# An antibody against ferrous iron transport protein A

The target was ferrous iron transport protein A from Spirochaetota. Its site combined one face of a helix with neighboring strands and loops, mixing hydrophobic and charged residues.

Target sequence: MSLEALEKGKRAVVARIEGGLYAREKLLELGVVPGVPVRKLQGGRNGTVLVEVLGSQVMIGHGLAAKVMLG

Starting antibody Fv: VH: EVQLVESGAEVKKPGSSVKVSCMASGGTFRTSIFSWVRQAPGQGLEWMGGILITRGTANYAQKFQGRVTITADASTSTVYMELSSLRSEDTAVYYCARIPDLYSDPTWVLGMGVWGQGTTVTVSS VL: QSALTQPASLSGSPGQSITISCSGSSSDVGSLKLLSWYQQHPGKAPKLIIYDVSNRPSGVSDRLSGSKSGTTASLTISGLQAEDEADYYCSSLAGAFATVFGGGTKLTVL

Predicted complex (target, then binder):
Amino acid sequence: MSLEALEKGKRAVVARIEGGLYAREKLLELGVVPGVPVRKLQGGRNGTVLVEVLGSQVMIGHGLAAKVMLG
Amino acid sequence: EVQLVESGAEVKKPGSSVKVSCMASGGTFRTSIFSWVRQAPGQGLEWMGGILITRGTANYAQKFQGRVTITADASTSTVYMELSSLRSEDTAVYYCARIPDLYSDPTWVLGMGVWGQGTTVTVSS
Amino acid sequence: QSALTQPASLSGSPGQSITISCSGSSSDVGSLKLLSWYQQHPGKAPKLIIYDVSNRPSGVSDRLSGSKSGTTASLTISGLQAEDEADYYCSSLAGAFATVFGGGTKLTVL
Repeated sequence: MSLEALEKGKRAVVARIEGGLYAREKLLELGVVPGVPVRKLQGGRNGTVLVEVLGSQVMIGHGLAAKVMLG
Repeated sequence: EVQLVESGAEVKKPGSSVKVSCMASGGTFRTSIFSWVRQAPGQGLEWMGGILITRGTANYAQKFQGRVTITADASTSTVYMELSSLRSEDTAVYYCARIPDLYSDPTWVLGMGVWGQGTTVTVSS
Repeated sequence: QSALTQPASLSGSPGQSITISCSGSSSDVGSLKLLSWYQQHPGKAPKLIIYDVSNRPSGVSDRLSGSKSGTTASLTISGLQAEDEADYYCSSLAGAFATVFGGGTKLTVL
């Protein structure tokens, strides 16, 4: 299940990133890495997802969120 | 190719503190997660805590909350674990372990794939 | 005591297959997400042998396989050899890089 598919208000732990170096670098900058819990706050209205990660709220595009696999 | 080298054995008195180091070579230090795991004689593995290097964020097992501090020094590629208020029950082998190199490792393996050889800490009066 | 329950010991004969179980005791840990297995020989550091339930790191024998059904994960070792005599630990992620280990299983090859 991807972060894109996660239900609003639910928490999960990032399992892996299914993307190339660009996706990994972008997600690393946001702290969205394997072993880190995330909570989906909103599904996004223009193709973005709002998540809480490591005490911060960050916006993640739908394409990038689809590459974040949850455990 | 990735290696973790831990500091040498320690003998400590009850009530003191110990600081164990774990120097990483090979791979990318900044994009790793490190854990500290201990094992008392004849006992199982016990996770103490971990640190996400890129964010400097540490998390600790509830049992050790307040007594353990995990830090890192990126300039020397070294992770530290300090355990305070030592008791005889803290006599154990202390391992550092690396969870996957998130930037350069194409597998992005979850699990402690690289381990130090362990540091024996003996707490005795 | 551990949220992941393993049998304390198992034994098998050379050439047999044996399965070590790892069961979650609560709904939080019972999902067994990101479950890993470690092998530890006496005096040595643990070695990761299975990650994410069923994947083997490079260099790990295909005689070792992992699976999960419901709240129980299994490590199966086929064609037992003397070198398989070791302690085996399961582990699961339970939060921000927080890990919980099972109590361990001592495998004896007779």

HC and LC mark the antibody's heavy and light chains, each numbered sequentially, and residues without a chain label belong to the target. Every structure and binding effect here came from computation, not experiment. Each variant was compared with the reference, the best design up to that point.

## Heavy-chain loops and LC CDR3

The first variant combined HC Thr31 to Leu, HC Thr54 to Ile, HC Trp108 to Phe and HC Val109 to Thr, and was a better predicted binder. HC Leu31 kept threonine's contact with Leu28, while position 54 moved from Leu28 to Glu29. HC Phe108 lay against Val33 and Pro34, where tryptophan had met Ile17 and Pro34. Position 109 made no lasting contact either way, and HC Arg30 gained a salt bridge to Glu25. No substitution could be credited alone, and all four entered the reference.

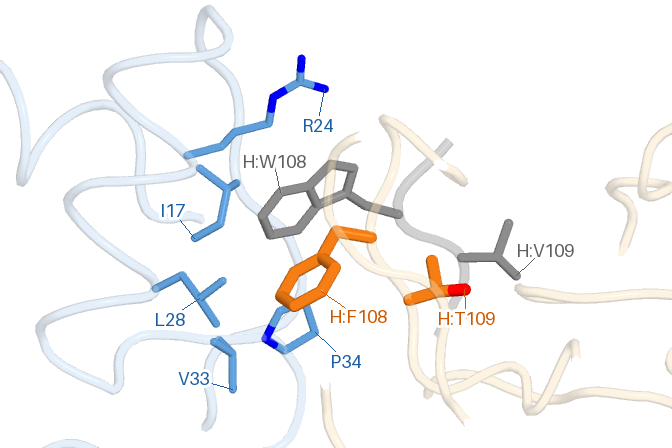
HC Trp108 to Phe and HC Val109 to Thr, with old side chains in gray, new ones in orange, and target Ile17, Arg24, Leu28, Val33 and Pro34 in blue. Only one of the repeated predictions is pictured each time, with dashes for its possible hydrogen bonds; the text counts only contacts that most of the models share.

Changing HC Leu31 to Asn, LC Leu93 to Phe, LC Gly95 to Ala and LC Phe97 to Trp scored far below the reference. HC Leu31 had rested on Leu28, and the three LC residues had lain at or near Gly35. The variant could not be placed reliably, so crowding from the larger LC side chains was only one possibility.

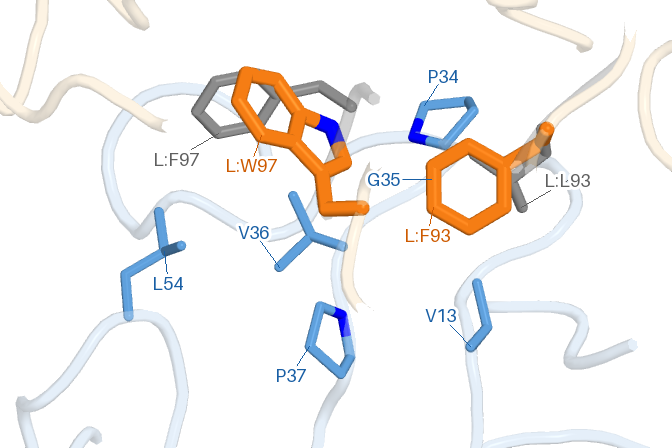
LC Phe97 to Trp and LC Leu93 to Phe, overlaid on the earlier pose near Gly35, Val36 and Leu54.

LC Ala96 to Asn gave a poorer predicted binder. Alanine had sat against Pro37, whereas the new complex was too uncertain to read. A polar amide may have been ill suited to that nonpolar surface.

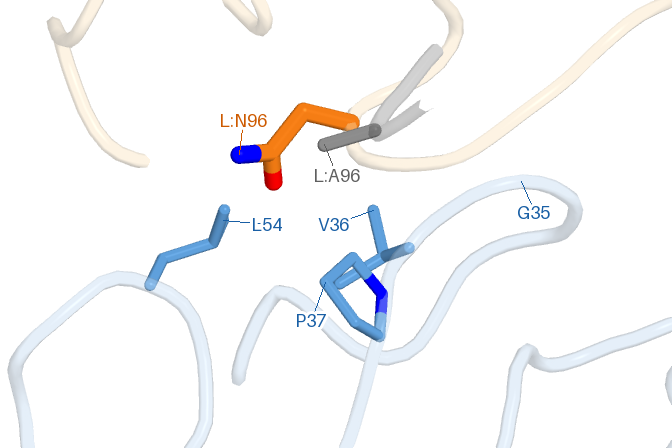
LC Ala96 to Asn, overlaid on the earlier pose beside Val36 and Pro37.

HC Leu31 to Ile scored about level with the reference and was not kept. Both isomers contacted Leu28, suggesting that branching mattered little here.

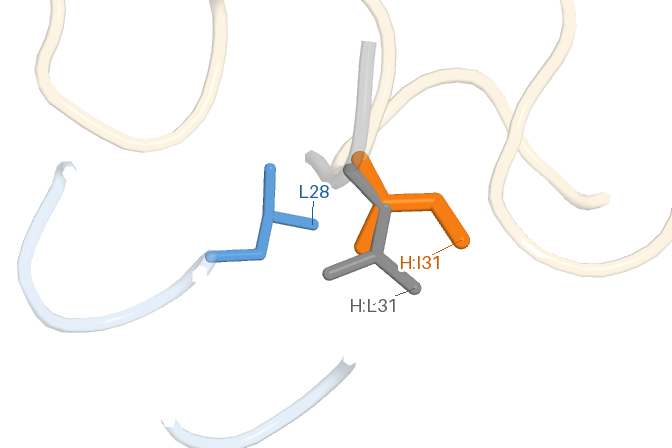
HC Leu31 to Ile beside Leu28.

With HC Leu52 to Gln, the antibody was far less likely to bind, by the model. Leucine had only grazed Leu28, Gly31 and Leu54, and glutamine yielded no trustworthy arrangement. Such light contacts hardly explained the drop, though burying a polar group there might have been costly.

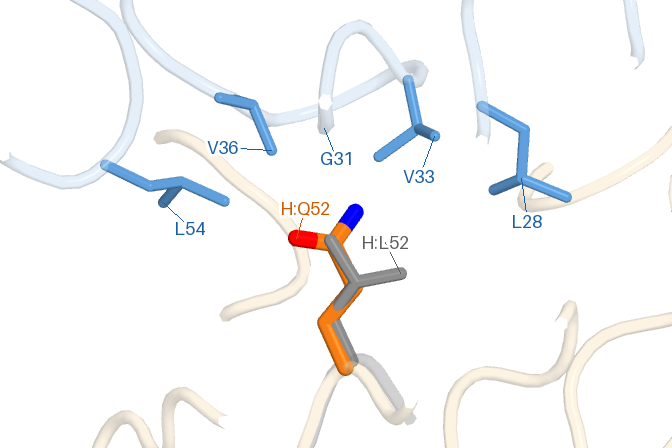
HC Leu52 to Gln, overlaid on the earlier pose among Leu28, Gly31, Val33 and Leu54.

LC Leu93 to Phe, now alone, scored below the reference. Leucine had lain against Gly35, and the variant again had no dependable placement. The ring was perhaps too bulky so close to the target's backbone, and it may have contributed to the earlier combined loss.

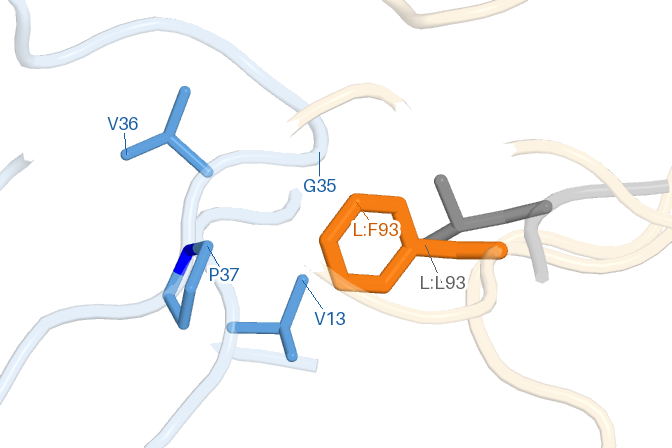
LC Leu93 to Phe near Val13, Gly35 and Pro37.

## HC CDR2 and LC CDR1

HC Arg55 to Lys made a better predicted binder and became the reference. Arginine had touched Leu30 and hydrogen-bonded to its backbone and to Ser56. Lysine lay along Leu30 and Gly31 without those bonds. The contacts did not explain the gain, although a slimmer side chain of the same charge may have fitted more easily.

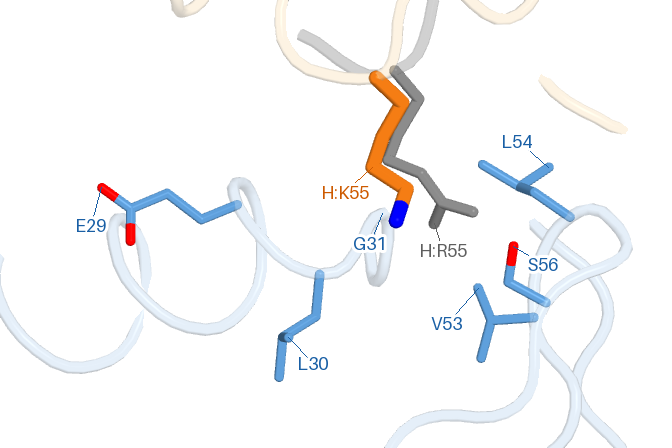
HC Arg55 to Lys near Leu30, Gly31 and Ser56.

LC Lys33 to Tyr left the antibody less likely to bind, by the model. Lysine had brushed Gly71, tyrosine found no stable partner, and HC Leu102 lost its contact with Arg24. Gly71 ends the target sequence, so a positive charge may have suited its terminal carboxylate.

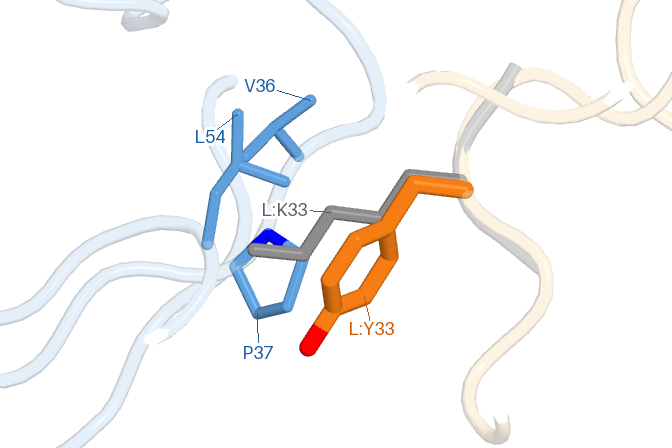
LC Lys33 to Tyr, with the old binder overlaid on the new pose and Val36, Pro37 and Leu54 drawn.

HC Thr57 to Ile made no real difference to predicted binding, and threonine stayed. Isoleucine settled against Leu54, which threonine had only skimmed, but HC Lys55 lost contact with Leu30. The two effects may have canceled.

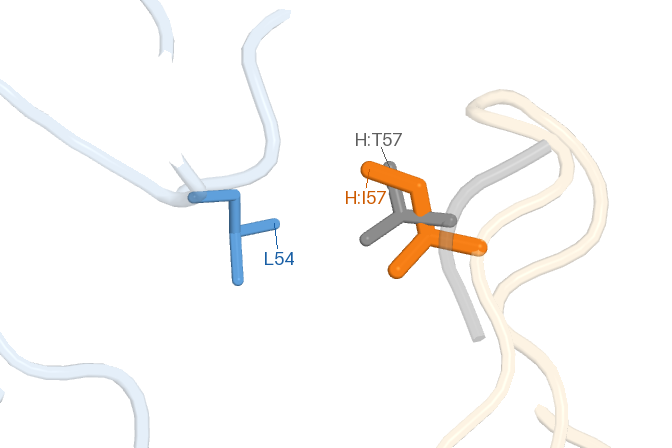
HC Thr57 to Ile beside Leu54.

## The CDR3 loops

A variant with HC Leu102 to Val, HC Phe108 to Ile, HC Leu110 to Ile and LC Gly95 to Ala scored below the reference. HC position 102 lost Arg24 and Leu28, HC position 108 lost Val33 and Pro34, and LC position 95 lost its faint touch on Gly35. HC position 110 had no lasting contact in either form. LC Phe97 also left Leu54. New contacts elsewhere with Val33, Ala15 and Pro37 apparently did not compensate. The smaller side chains at 102 and 108 may have lacked reach, but neither was tested alone.

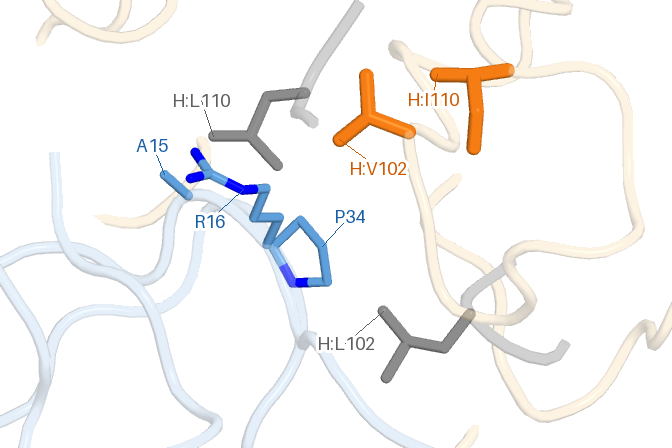
HC Leu102 to Val and HC Leu110 to Ile, with the old binder overlaid on the new pose near Ala15, Arg16 and Pro34.

LC Phe97 to Val produced a much poorer predicted binder. The ring had rested on Leu54, and with valine the docking became uncertain. A short side chain probably could not cover the same hydrophobic surface.

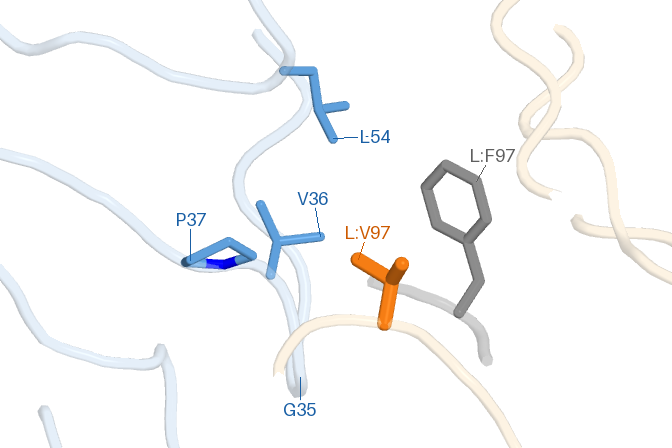
LC Phe97 to Val, overlaid on the earlier pose near Val36 and Leu54.

Together, HC Pro100 to Asn, HC Pro106 to Asp and LC Ala96 to Pro scored above the reference and were carried forward. Position 100 had no lasting contact before or after. HC Asp106 only brushed Arg24, replacing proline's backbone hydrogen bond. LC Pro96 lightly met Gly35, Val36 and Leu54, where alanine had rested on Val36.

Elsewhere, HC Leu52 reached Val33, HC Phe108 reached Ile17, and LC Phe97 left Leu54. HC Lys55 traded Leu30 and Gly31 for a hydrogen bond to the Glu29 backbone. Moving prolines may have reshaped both loops, but individual contributions remained unknown.

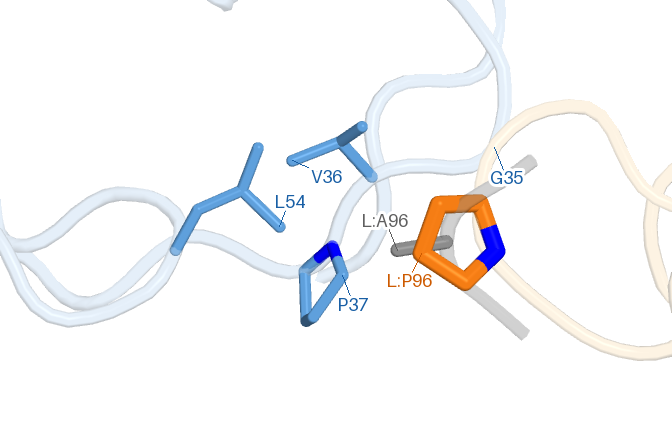
LC Ala96 to Pro beside Gly35, Val36, Pro37 and Leu54.

## Around the helix and Gly35

Combining HC Leu31 to Ile, HC Lys55 to Leu and LC Leu93 to Pro gave a poorer predicted binder. HC position 31 still met Leu21, Arg24 and Glu25, LC position 93 still met Gly35, and LC Lys33 gained contact with Gly71. HC Leu55 touched Glu29 but could not supply lysine's hydrogen bond. That loss was a plausible cause, as was proline's constraint on the LC loop.

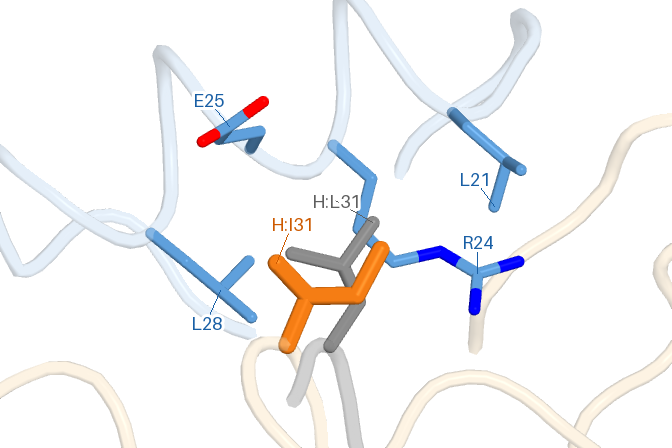
HC Leu31 to Ile beside Leu21, Arg24, Glu25 and Leu28.

LC Leu93 to Glu was more likely to bind, by the model, and became the reference. Glutamate only grazed Val13 and Gly35, where leucine had pressed on Gly35. Meanwhile, LC Leu34 gained contact with Val13, LC Pro96 with Val36, and HC Lys55 with Glu29. No salt bridge to the target appeared, so the flexible side chain may simply have let its neighbors settle.

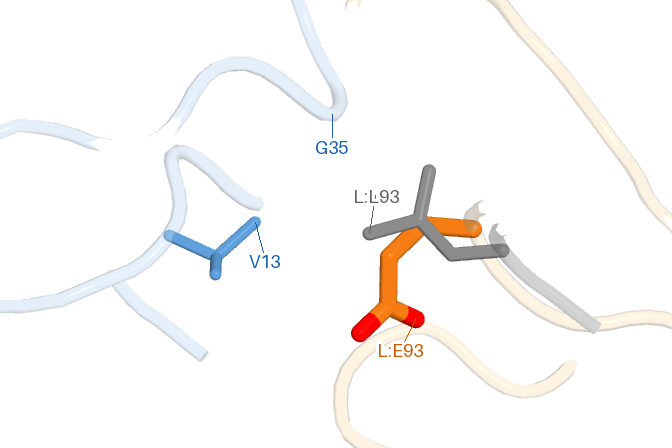
LC Leu93 to Glu near Val13 and Gly35.

HC Thr57 to Ile, repeated on this reference, scored below it. Neither side chain engaged the target steadily, and LC Phe97 lost its Val33 contact and its backbone hydrogen bond with Pro34. This time isoleucine had no Leu54 contact to offset losses elsewhere, which might explain the different outcome.

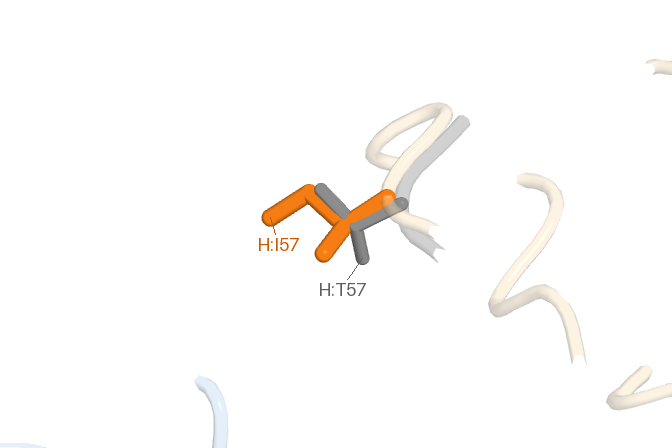
HC Thr57 to Ile, with no target residue close enough to be drawn.

## The interface as a whole

The best design was the variant that introduced LC Glu93. It was a far better predicted binder than the starting antibody, with a moderately confident modelled interface.

Its sequence: VH: EVQLVESGAEVKKPGSSVKVSCMASGGTFRLSIFSWVRQAPGQGLEWMGGILIIKGTANYAQKFQGRVTITADASTSTVYMELSSLRSEDTAVYYCARINDLYSDDTFTLGMGVWGQGTTVTVSS VL: QSALTQPASLSGSPGQSITISCSGSSSDVGSLKLLSWYQQHPGKAPKLIIYDVSNRPSGVSDRLSGSKSGTTASLTISGLQAEDEADYYCSSEAGPFATVFGGGTKLTVL

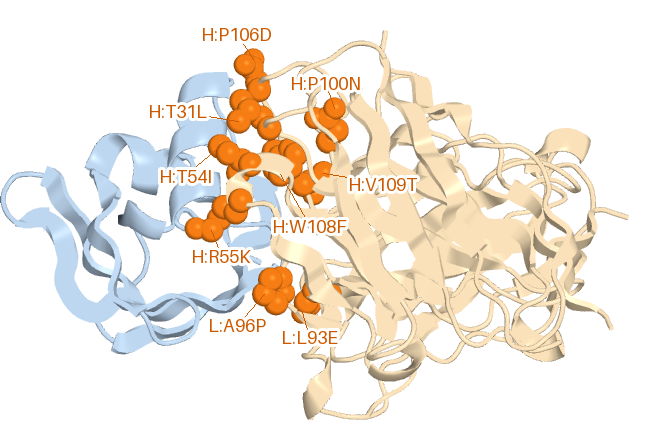
The whole complex, with the target in pale blue, the antibody in pale orange, and side chains that differ from the start as orange spheres.

The predictions favored hydrophobic cover for Leu28, Val33 and Pro34, supplied chiefly by HC Leu52, HC Ile54, HC Phe108 and LC Phe97. Both phenylalanines also made backbone hydrogen bonds, to Ile17 and Pro34 respectively. Leucine or isoleucine suited HC position 31 against the helix, and compact, nonpolar LC Pro96 met Val36 and Leu54.

Complementary charges surrounded this patch. HC Arg30 paired with Glu25 and Glu29, HC Asp101 with Arg24, and LC Asp52 with Arg16, although none was tested by substitution. HC Asn100 also hydrogen-bonded to Arg24. The model preferred lysine at HC 55 and LC 33, and glutamate at LC 93.

The predictions argued against a polar amide at HC 52 or LC 96, an aromatic ring at LC 33 or LC 93, and valine in place of LC Phe97. Isoleucine at HC 57 offered no predicted benefit.